# Substitutions in a minibinder against the phosphate-binding protein PstS

The target, PstS from Pseudomonadota: MACCNSVIGGVVPVVNLPGIKPGELTLSGPVLGDIYLGKIVSWNAPAIAAINPSIKLPDRPIAVVRRLDGSGTTLIWTHYLAQANPEWKSKVGEGTSVHWPRGIGGRGNEGVATFVQHVPGAIGYVAWDFTKQNHMSYTAMVNASGAVVRPGPETFKAAAASADWSKSLFPILTNEPDSNAWPVVGATYVLLHSTQDKPVRGEETLKFLDWALTNGDKAAENMDYVPLPAAVVSEIRGQLRARVKTVPVKAVSGE

The starting design, a 65-residue minibinder: MSKLNYLDKKYIKYITEAIVDLIDKKFSKKGKINRKKLRKKLYKDFENGNMDVDIKELFEEFKLD

Computed backbone of the complex, before any changes:
């Protein structure tokens, strides 16, 4: 397992709609929930058209794509859907894996992307960096403030700025109220395994994480992830030092 | 979902053909597939709400010798 700095990244809706440019179609959380519930089944549905009055929407079935494997991406996605759509919250809920009402299950970001890119009328969700790397057609979103926003470092950073980092080092940053916030954002931490150095595992692992937190910002920015704020990095480093005294780091050990 | 199966039959047929075509194209250099059997399996699975699709496993299961 490779070390990666703790980062903030977006999950984005991706679509296969020939003739519609990336970022041109706008969706909302309530509409997304209804799409994934199977209540909205065509791209020219009135609820989609109401958000997109200047777009000629095709009379084409929506092919919903979701993950077949458990994932943090799915947790962020379903947490957002539960926040934005009461029926989704009550009937499905959230998790790394859920009982999906409908949709083709694809394995990993790659499986979802493969189905979306090859099935006209498909919609799925993938990480933003994967969206960029594969030149996928993403949507804009209506955020909690009612503003139309597009995915990118600035809209992910806006979501992160409103987070209450004092309650968690792993906040789910969905549906944040800032007018510039991308609504489907999560903070992640990479845990490292090394089988090479077992005798001094806790302290060496913390030194490596400390180095990564201090030195990984450029790599994260190059991949359109948002580095953690300096104050958050300081808090994480403090909490990691306290944990060395009480818990061996099995999940991150390997130095 | 069973109450919507007859309303969804056009949708299921559409998705089935798209997935058969995808598997056929993606693995074309590794061999041919039995399209008729794959179509029948996918349509039945989708009609029953079994929508997990592992394209590599399906290719291996339905590839021609």
């Amino acid at each position: 397992m490779a070390c990666c700095n703790s980062v903030i990244g977006g999950v984005v809706p991706v679509v296969n709609l020939p003739g519609i440019k990336p970022g041109e179609l706008t969706l909302s959380g309530p509409v997304l929930g209804d799409i994934y519930l199977g209540k909205i089944v065509s791209w020219n549905a009135p609820a989609i058209a109401a958000i997109n009055p200047s777009i000629k929407l095709p009379d084409r079935p929506i092919a919903v794509v979701r993950r077949l494997d458990g994932s943090g991406t799915t947790l962020i996605w379903t947490h957002y859907l539960a926040q934005a759509n009461p029926e989704w919250k009550s009937k499905v809920g959230e998790g790394t894996s859920v009982h999906w009402p409908r949709g083709i299950g694809g394995r990993g970001n790659e499986g979802v992307a493969t189905f979306v890119q090859h099935v006209p009328g498909a919609i799925g969700y993938v990480a933003w960096d994967f969206t960029k790397q594969n030149h996928m057609s993403y949507t804009a979103m209506v955020n909690a403030s009612g503003a139309v926003v597009r995915p990118g470092p600035e809209t992910f950073k806006a979501a992160a700025a409103s987070a209450d980092w004092s309650k968690s080092l792993f906040p789910i940053l969905t549906n944040e109220p800032d007018s510039n916030a991308w609504p489907v954002v999560g903070a992640t931490y990479v845990l490292l395994h090394s089988t090479q150095d077992k005798p001094v595992r806790g302290e060496e692992t913390l030194k490596f994480l400390d180095w990564a937190l201090t030195n990984g910002d450029k790599a994260a920015e190059n991949m359109d992830y948002v580095p953690l704020p300096a104050a958050v990095v300081s808090e994480i480093r403090g909490q990691l030092r306290a944990r060395v005294k009480t818990v061996p780091v099995k999940a991150v050990s390997g130095e | 979902m069973s109450k919507l199966n007859y309303l969804d039959k056009k949708y299921i047929k559409y998705i089935t053909e798209a997935i058969v075509d995808l598997i056929d194209k993606k693995f074309s250099k590794k061999g041919k597939i039995n399209r008729k059997k794959l179509r029948k399996k996918l349509y039945k699975d989708f009609e029953n709400g079994n929508m997990d699709v592992d394209i590599k496993e399906l290719f291996e299961e339905f590839k021609l010798d």

The site on PstS combined strands (A63, R66, I104 to G106), a helix (T114, F115, H118) and nearby loops. The binder's first helix lay across a largely nonpolar surface running from target A63 to H118. Its loop at positions 51 to 54 made backbone hydrogen bonds with target G105 and salt bridges with R66 and R107.

All structures and outcomes here were computed rather than measured, and real binding may differ. Each design was made from, and compared with, the best one so far, called the reference.

## 1. Position 64

The first substitution was L to E at position 64, in the binder's tail, where the leucine had no lasting contact with PstS. The calculation showed no real preference, and the starting design remained the reference. The glutamate also stayed clear of the target, which probably explains the tolerance.

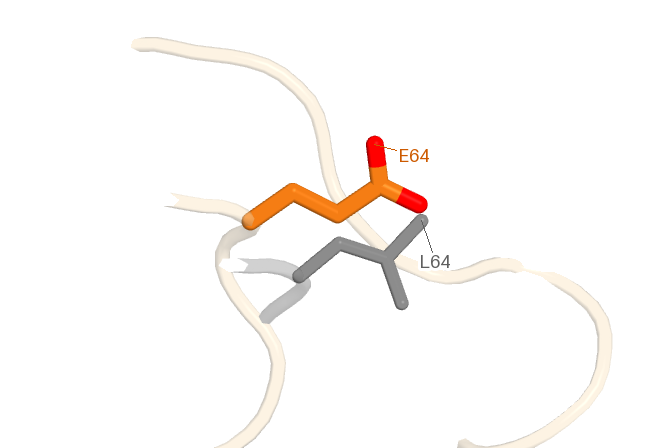
L to E at position 64, with no target residue near enough to draw; close-ups show old side chains in gray, new ones in orange and target residues in blue. Dashes in these pictures mark polar contacts in a single prediction; a bond that most other predictions lack is treated as absent in the text.

## 2. Positions 1 and 22

This design combined M to F at position 1 with L to S at position 22. M1 had only grazed target P101, while L22, in the first helix, rested against T114, F115 and H118. The pair was disfavored by the calculation. F1 found no stable partner, and S22 kept only H118, although binder I55 now reached T114. Lost nonpolar cover at 22 is a plausible cause, but the two substitutions were not separated.

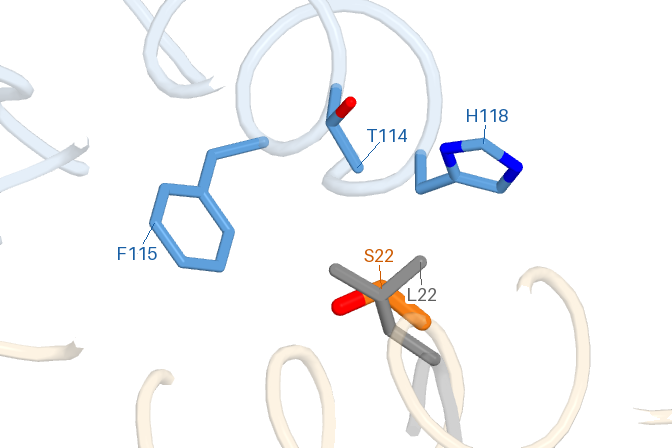
L to S at position 22, beside target T114, F115 and H118.

## 3. Position 11

Y to G at position 11 removed the first-helix ring that lay against target A63. The result was a far poorer predicted binder, with no reliable placement on PstS. Glycine offers no side chain to cover A63, and its flexibility may also have weakened the helix.

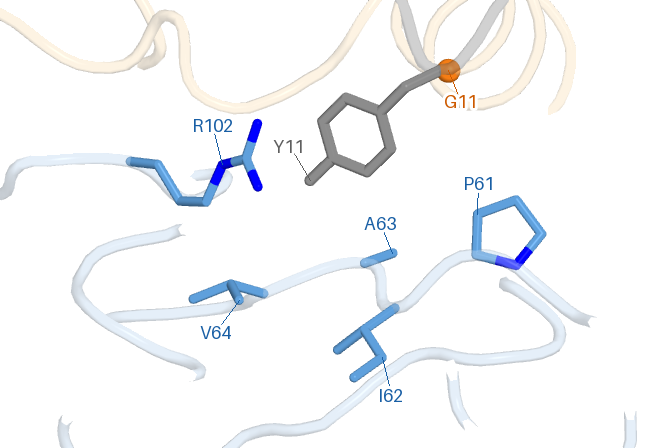
Y to G at position 11, overlaid on the reference pose near target P61, A63 and R102.

## 4. Positions 19 and 22

I to M at position 19 came with L to R at position 22. Both old side chains touched target F115, and L22 also met T114 and H118. The calculation strongly disfavored this design and could not settle on a complex. A charge beside F115 may be costly, though the more flexible methionine could share the blame.

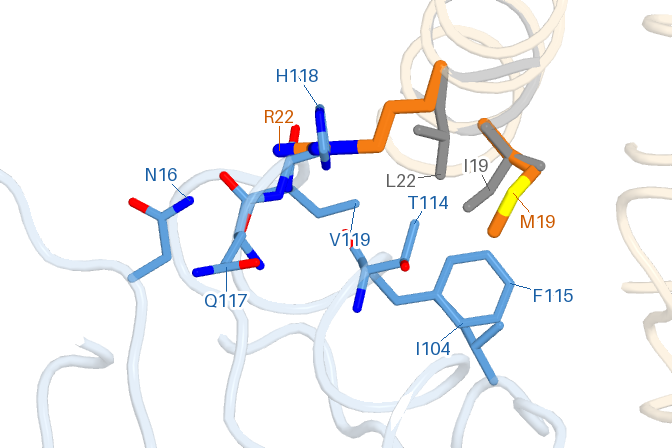
I to M at position 19 and L to R at position 22, overlaid on the reference pose near target I104, T114, F115 and H118.

## 5. Position 22

L to H at position 22 changed only the leucine facing target T114, F115 and H118. Predicted binding was much poorer, and the binder's position became uncertain. Together with the serine and arginine designs, this suggests that the patch prefers an aliphatic side chain to a polar one.

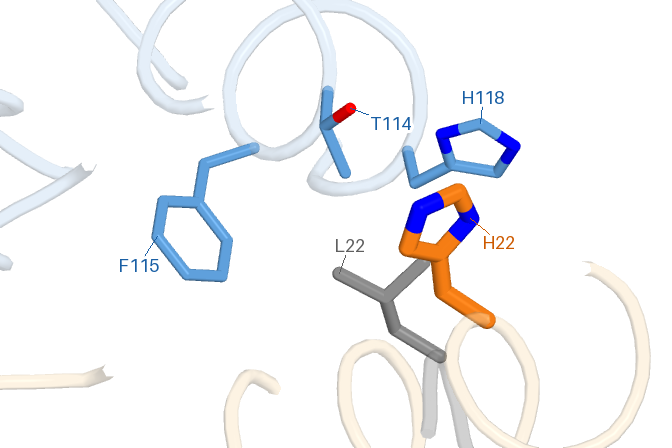
L to H at position 22, with target T114, F115 and H118.

## 6. Position 53

V to I at position 53 enlarged a loop residue that touched target I104 and F115 and paired its backbone with G105. The calculation rated the two about equally, so valine stayed. Isoleucine preserved all these interactions, as might be expected of another beta-branched, nonpolar residue, and its extra carbon reached no new partner.

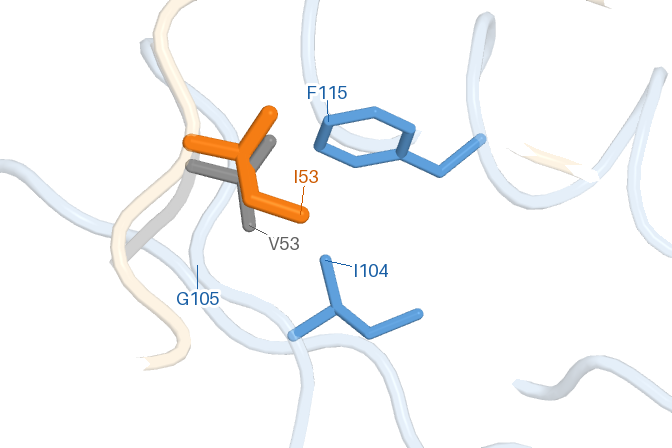
V to I at position 53, among target I104, G105 and F115.

## 7. Position 11

Y to E at position 11 replaced the ring over target A63 with an acid. This was a poorer predicted binder. E11 held no consistent contact, and binder M51 lost touch with target G103. A carboxylate is probably ill suited to covering alanine's methyl group.

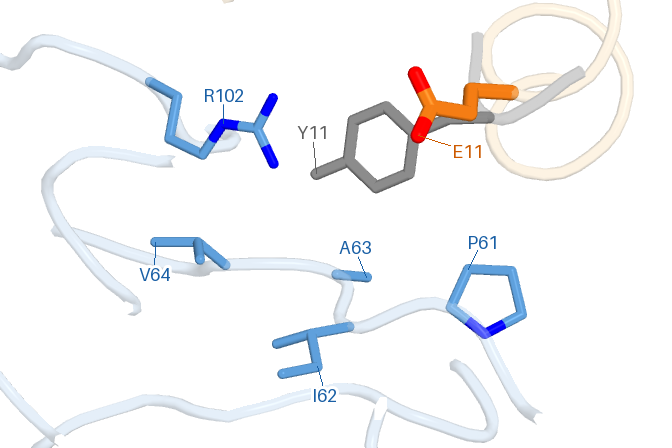
Y to E at position 11, near target P61, A63 and R102.

## 8. Positions 5 and 18

The first helix received N to S at position 5 and A to I at position 18. N5 had no regular target partner, and A18 touched V119. The calculation favored this design, which became the reference with both substitutions. S5 remained out of contact, I18 now leaned on target H118 instead, and binder M51 let go of G103. Added nonpolar bulk against the target helix may have helped, but neither substitution was tested alone.

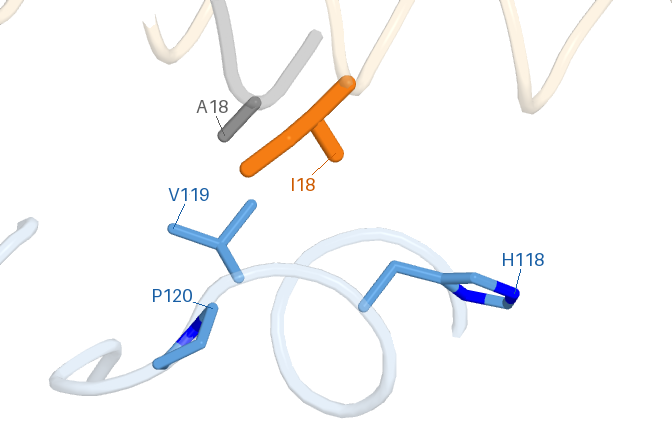
A to I at position 18, beside target H118, V119 and P120.

## 9. Positions 2 and 52

S to M at position 2 accompanied D to E at position 52. S2 made no persistent contact, whereas D52, in the loop, formed a salt bridge with target R66 and touched L68. The design was heavily disfavored, and no dependable complex emerged. Since glutamate keeps the charge, its extra length may have spoiled the fit, although an effect of M2 cannot be excluded.

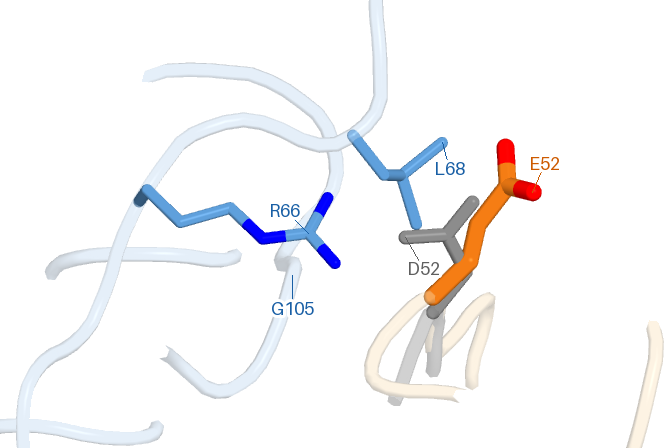
D to E at position 52, overlaid on the reference pose with target R66, L68 and G105.

## 10. Positions 11 and 54

Y to A at position 11 was paired with D to S at position 54. Y11 had covered target A63, and D54 had lain against R107 in a salt bridge. Together they gave a much poorer predicted binder that could not be placed with confidence. With a ring and a charge both gone, either loss could have been responsible.

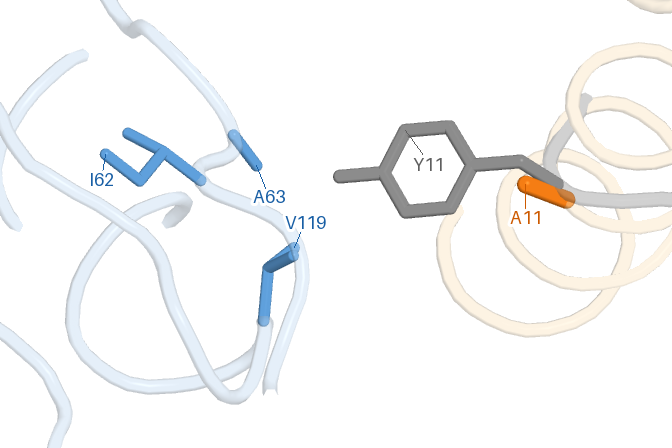
Y to A at position 11, overlaid on the reference pose near target I62, A63 and V119.

## 11. Position 52

D to W at position 52 exchanged the acid beside target R66 and L68 for a large aromatic group. The calculation came down strongly against it and left the binding arrangement unresolved. Tryptophan cannot form the salt bridge, and its bulk may have crowded the loop.

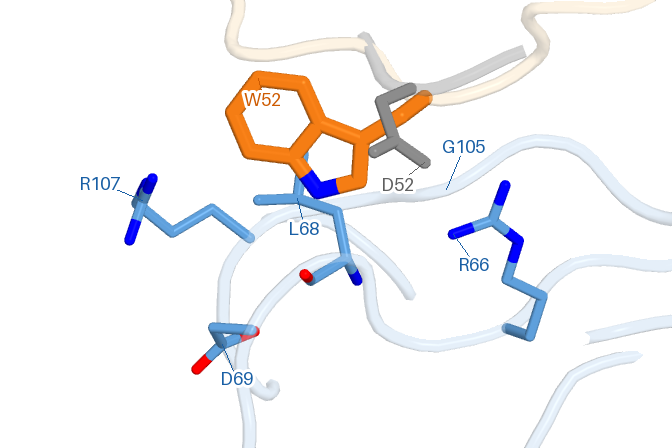
D to W at position 52, overlaid on the reference pose near target R66, L68 and R107.

## 12. Positions 18 and 51

I to A at position 18 was combined with M to E at position 51. I18 had touched target H118, while M51 touched I104 and shared a backbone hydrogen bond with G105. Predicted binding was about unchanged, and the reference was kept.

The binder shifted on the surface. A18 returned to V119, and E51 gave up I104 but kept the G105 bond while touching and hydrogen-bonding to G103. Binder Y11 reached target R102, and Y14 met P61 and the P120 backbone. Gains and losses may have cancelled, so this says little about I18 alone.

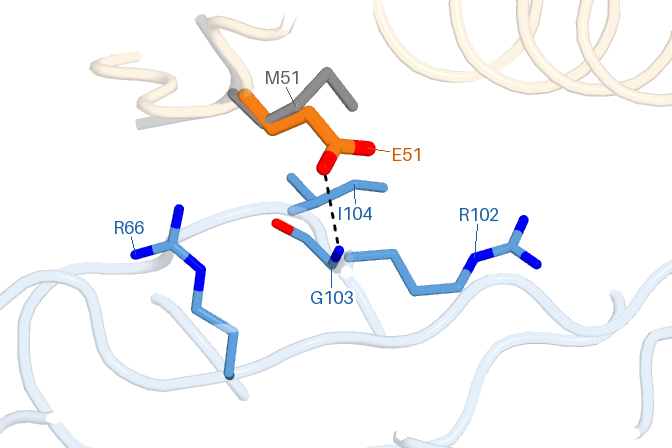
M to E at position 51, near target R66, R102, G103 and I104.

## 13. Position 11

Y to I at position 11 put a branched aliphatic group in place of the ring on target A63. It was disfavored by the calculation. I11 made no sustained contact, and a new one between binder K3 and target P101 did not compensate. Nonpolar character alone was apparently insufficient, perhaps because isoleucine lacks tyrosine's reach.

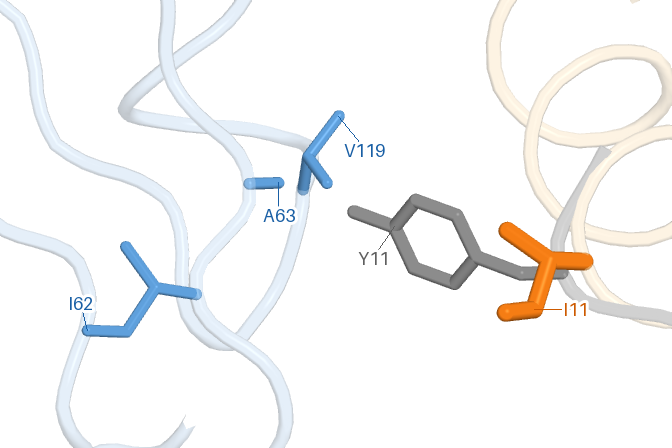
Y to I at position 11, near target I62, A63 and V119.

## 14. Position 19

I to R at position 19 altered a first-helix residue resting on target F115. The design was a far poorer predicted binder, without a trustworthy docked position. As with the earlier design containing methionine here, the compact fit of isoleucine was probably lost, and arginine also brought a charge to a nonpolar surface.

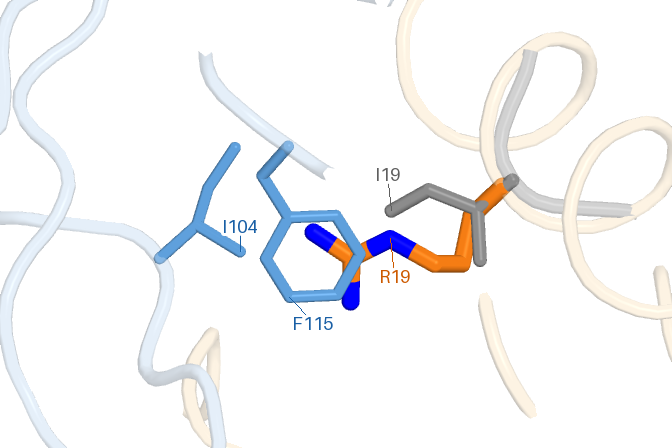
I to R at position 19, overlaid on the reference pose with target I104 and F115.

## 15. Positions 14 and 52

This design carried Y to Q at position 14 and D to R at position 52. Y14 only brushed target P120 in the reference, while D52 paired with R66 and touched L68. The calculation disfavored it by a wide margin and found no convincing complex. Repulsion from R66 is a reasonable suspect, though the contribution of Q14 is unknown.

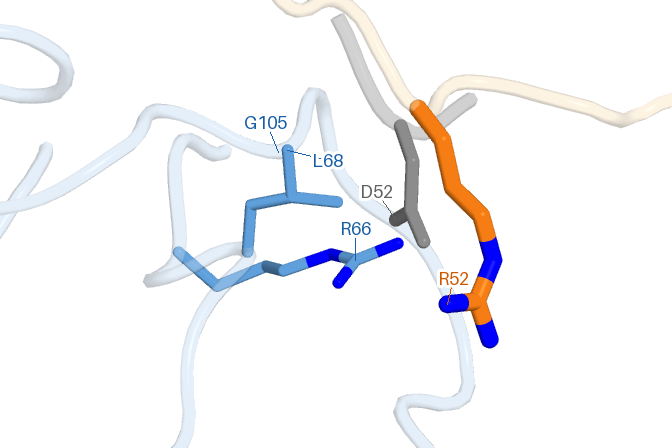
D to R at position 52, with target R66, L68 and G105.

## 16. Position 54

D to Q at position 54 swapped the loop acid paired with target R107 for a longer, neutral amide. Predicted binding fell sharply. Q54 still hydrogen-bonded to R107 and touched L68, and binder Y6 reached R102, but the salt bridge was gone. The design with serine here also lacked the acid, consistent with the charge being important.

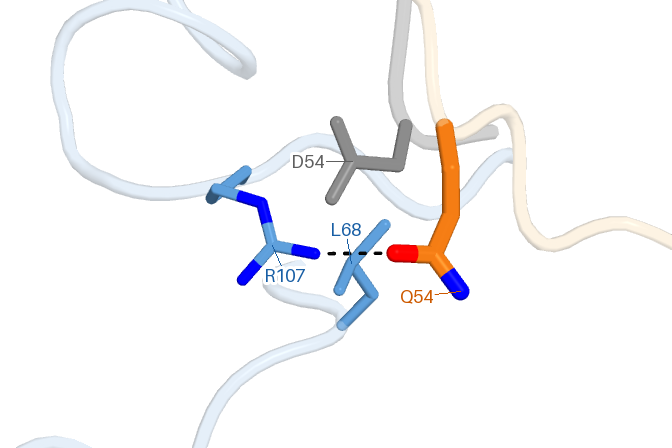
D to Q at position 54, beside target L68 and R107.

## 17. Position 17

E to K at position 17 reversed a charge in the first helix, at a residue with no stable target contact. This was a better predicted binder, and it became the reference. K17 made no direct contact either, but binder F46 took over from M51 against target I104, G49 paired its backbone with G103, and N50 hydrogen-bonded to R66. The contacts do not explain how the lysine brought this about.

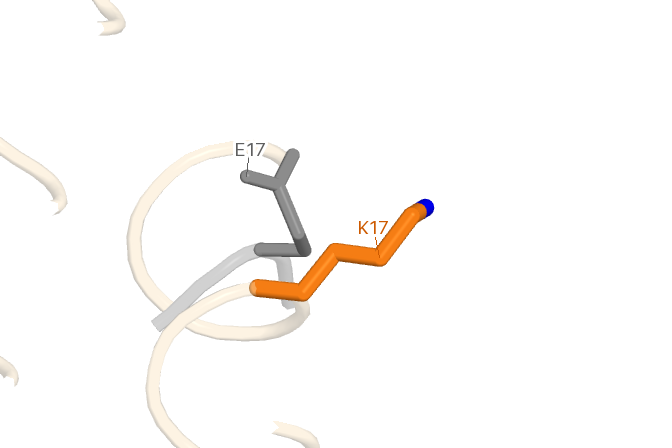
E to K at position 17, with no target residue close enough to draw.

## 18. Position 11

Y to L at position 11 replaced a ring that now covered both target P61 and A63. The calculation strongly disfavored the substitution. L11 only skimmed P61, and the recently gained F46, G49 and N50 interactions disappeared as M51 settled back against G103 and I104. Tyrosine's broad ring may help hold the whole binder in position.

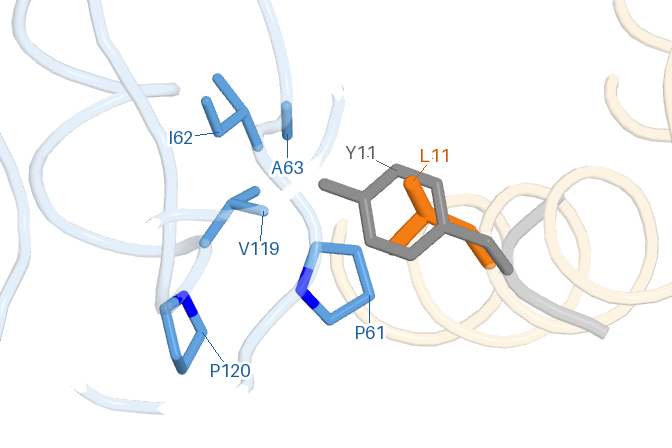
Y to L at position 11, near target P61, A63 and P120.

## The resulting design and what the site prefers

The best design overall was design 17, carrying N to S at position 5, E to K at position 17 and A to I at position 18. It was a far better predicted binder than the starting design, with a confidently modelled interface.

Its sequence: MSKLSYLDKKYIKYITKIIVDLIDKKFSKKGKINRKKLRKKLYKDFENGNMDVDIKELFEEFKLD

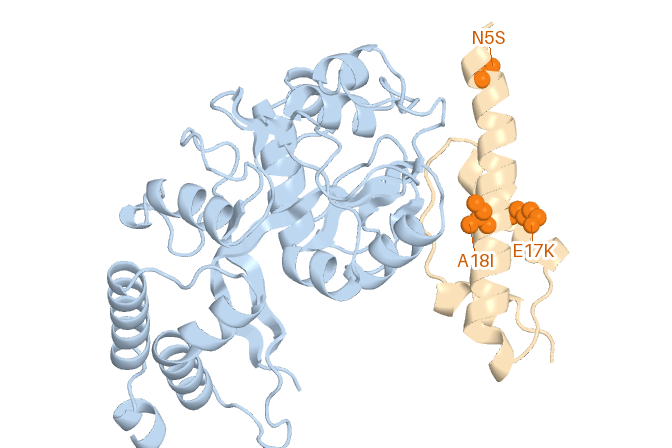
The final complex, with the target in pale blue, the binder in pale orange and side chains that differ from the start as orange spheres.

The predictions favor nonpolar cover over target I104, F115 and the adjoining helix, supplied by binder I15, I18, L22, F46, V53 and I55. They favor keeping I19 and L22, and avoiding polar or charged residues at either position, while position 53 accepts valine or isoleucine. Over target P61 and A63, they favor tyrosine at position 11 above the small, acidic and aliphatic replacements tried. No other aromatic residue was tested there.

In the loop, the favored arrangement has the backbone of binder residues 49, 51 and 53 bonded to target G103 and G105, with aspartates at 52 and 54 facing R66 and R107. Every design that replaced either aspartate was strongly disfavored, so the predictions argue against neutralizing, reversing or lengthening them. Away from the contact surface, they favor lysine over glutamate at position 17, for reasons that remain unclear.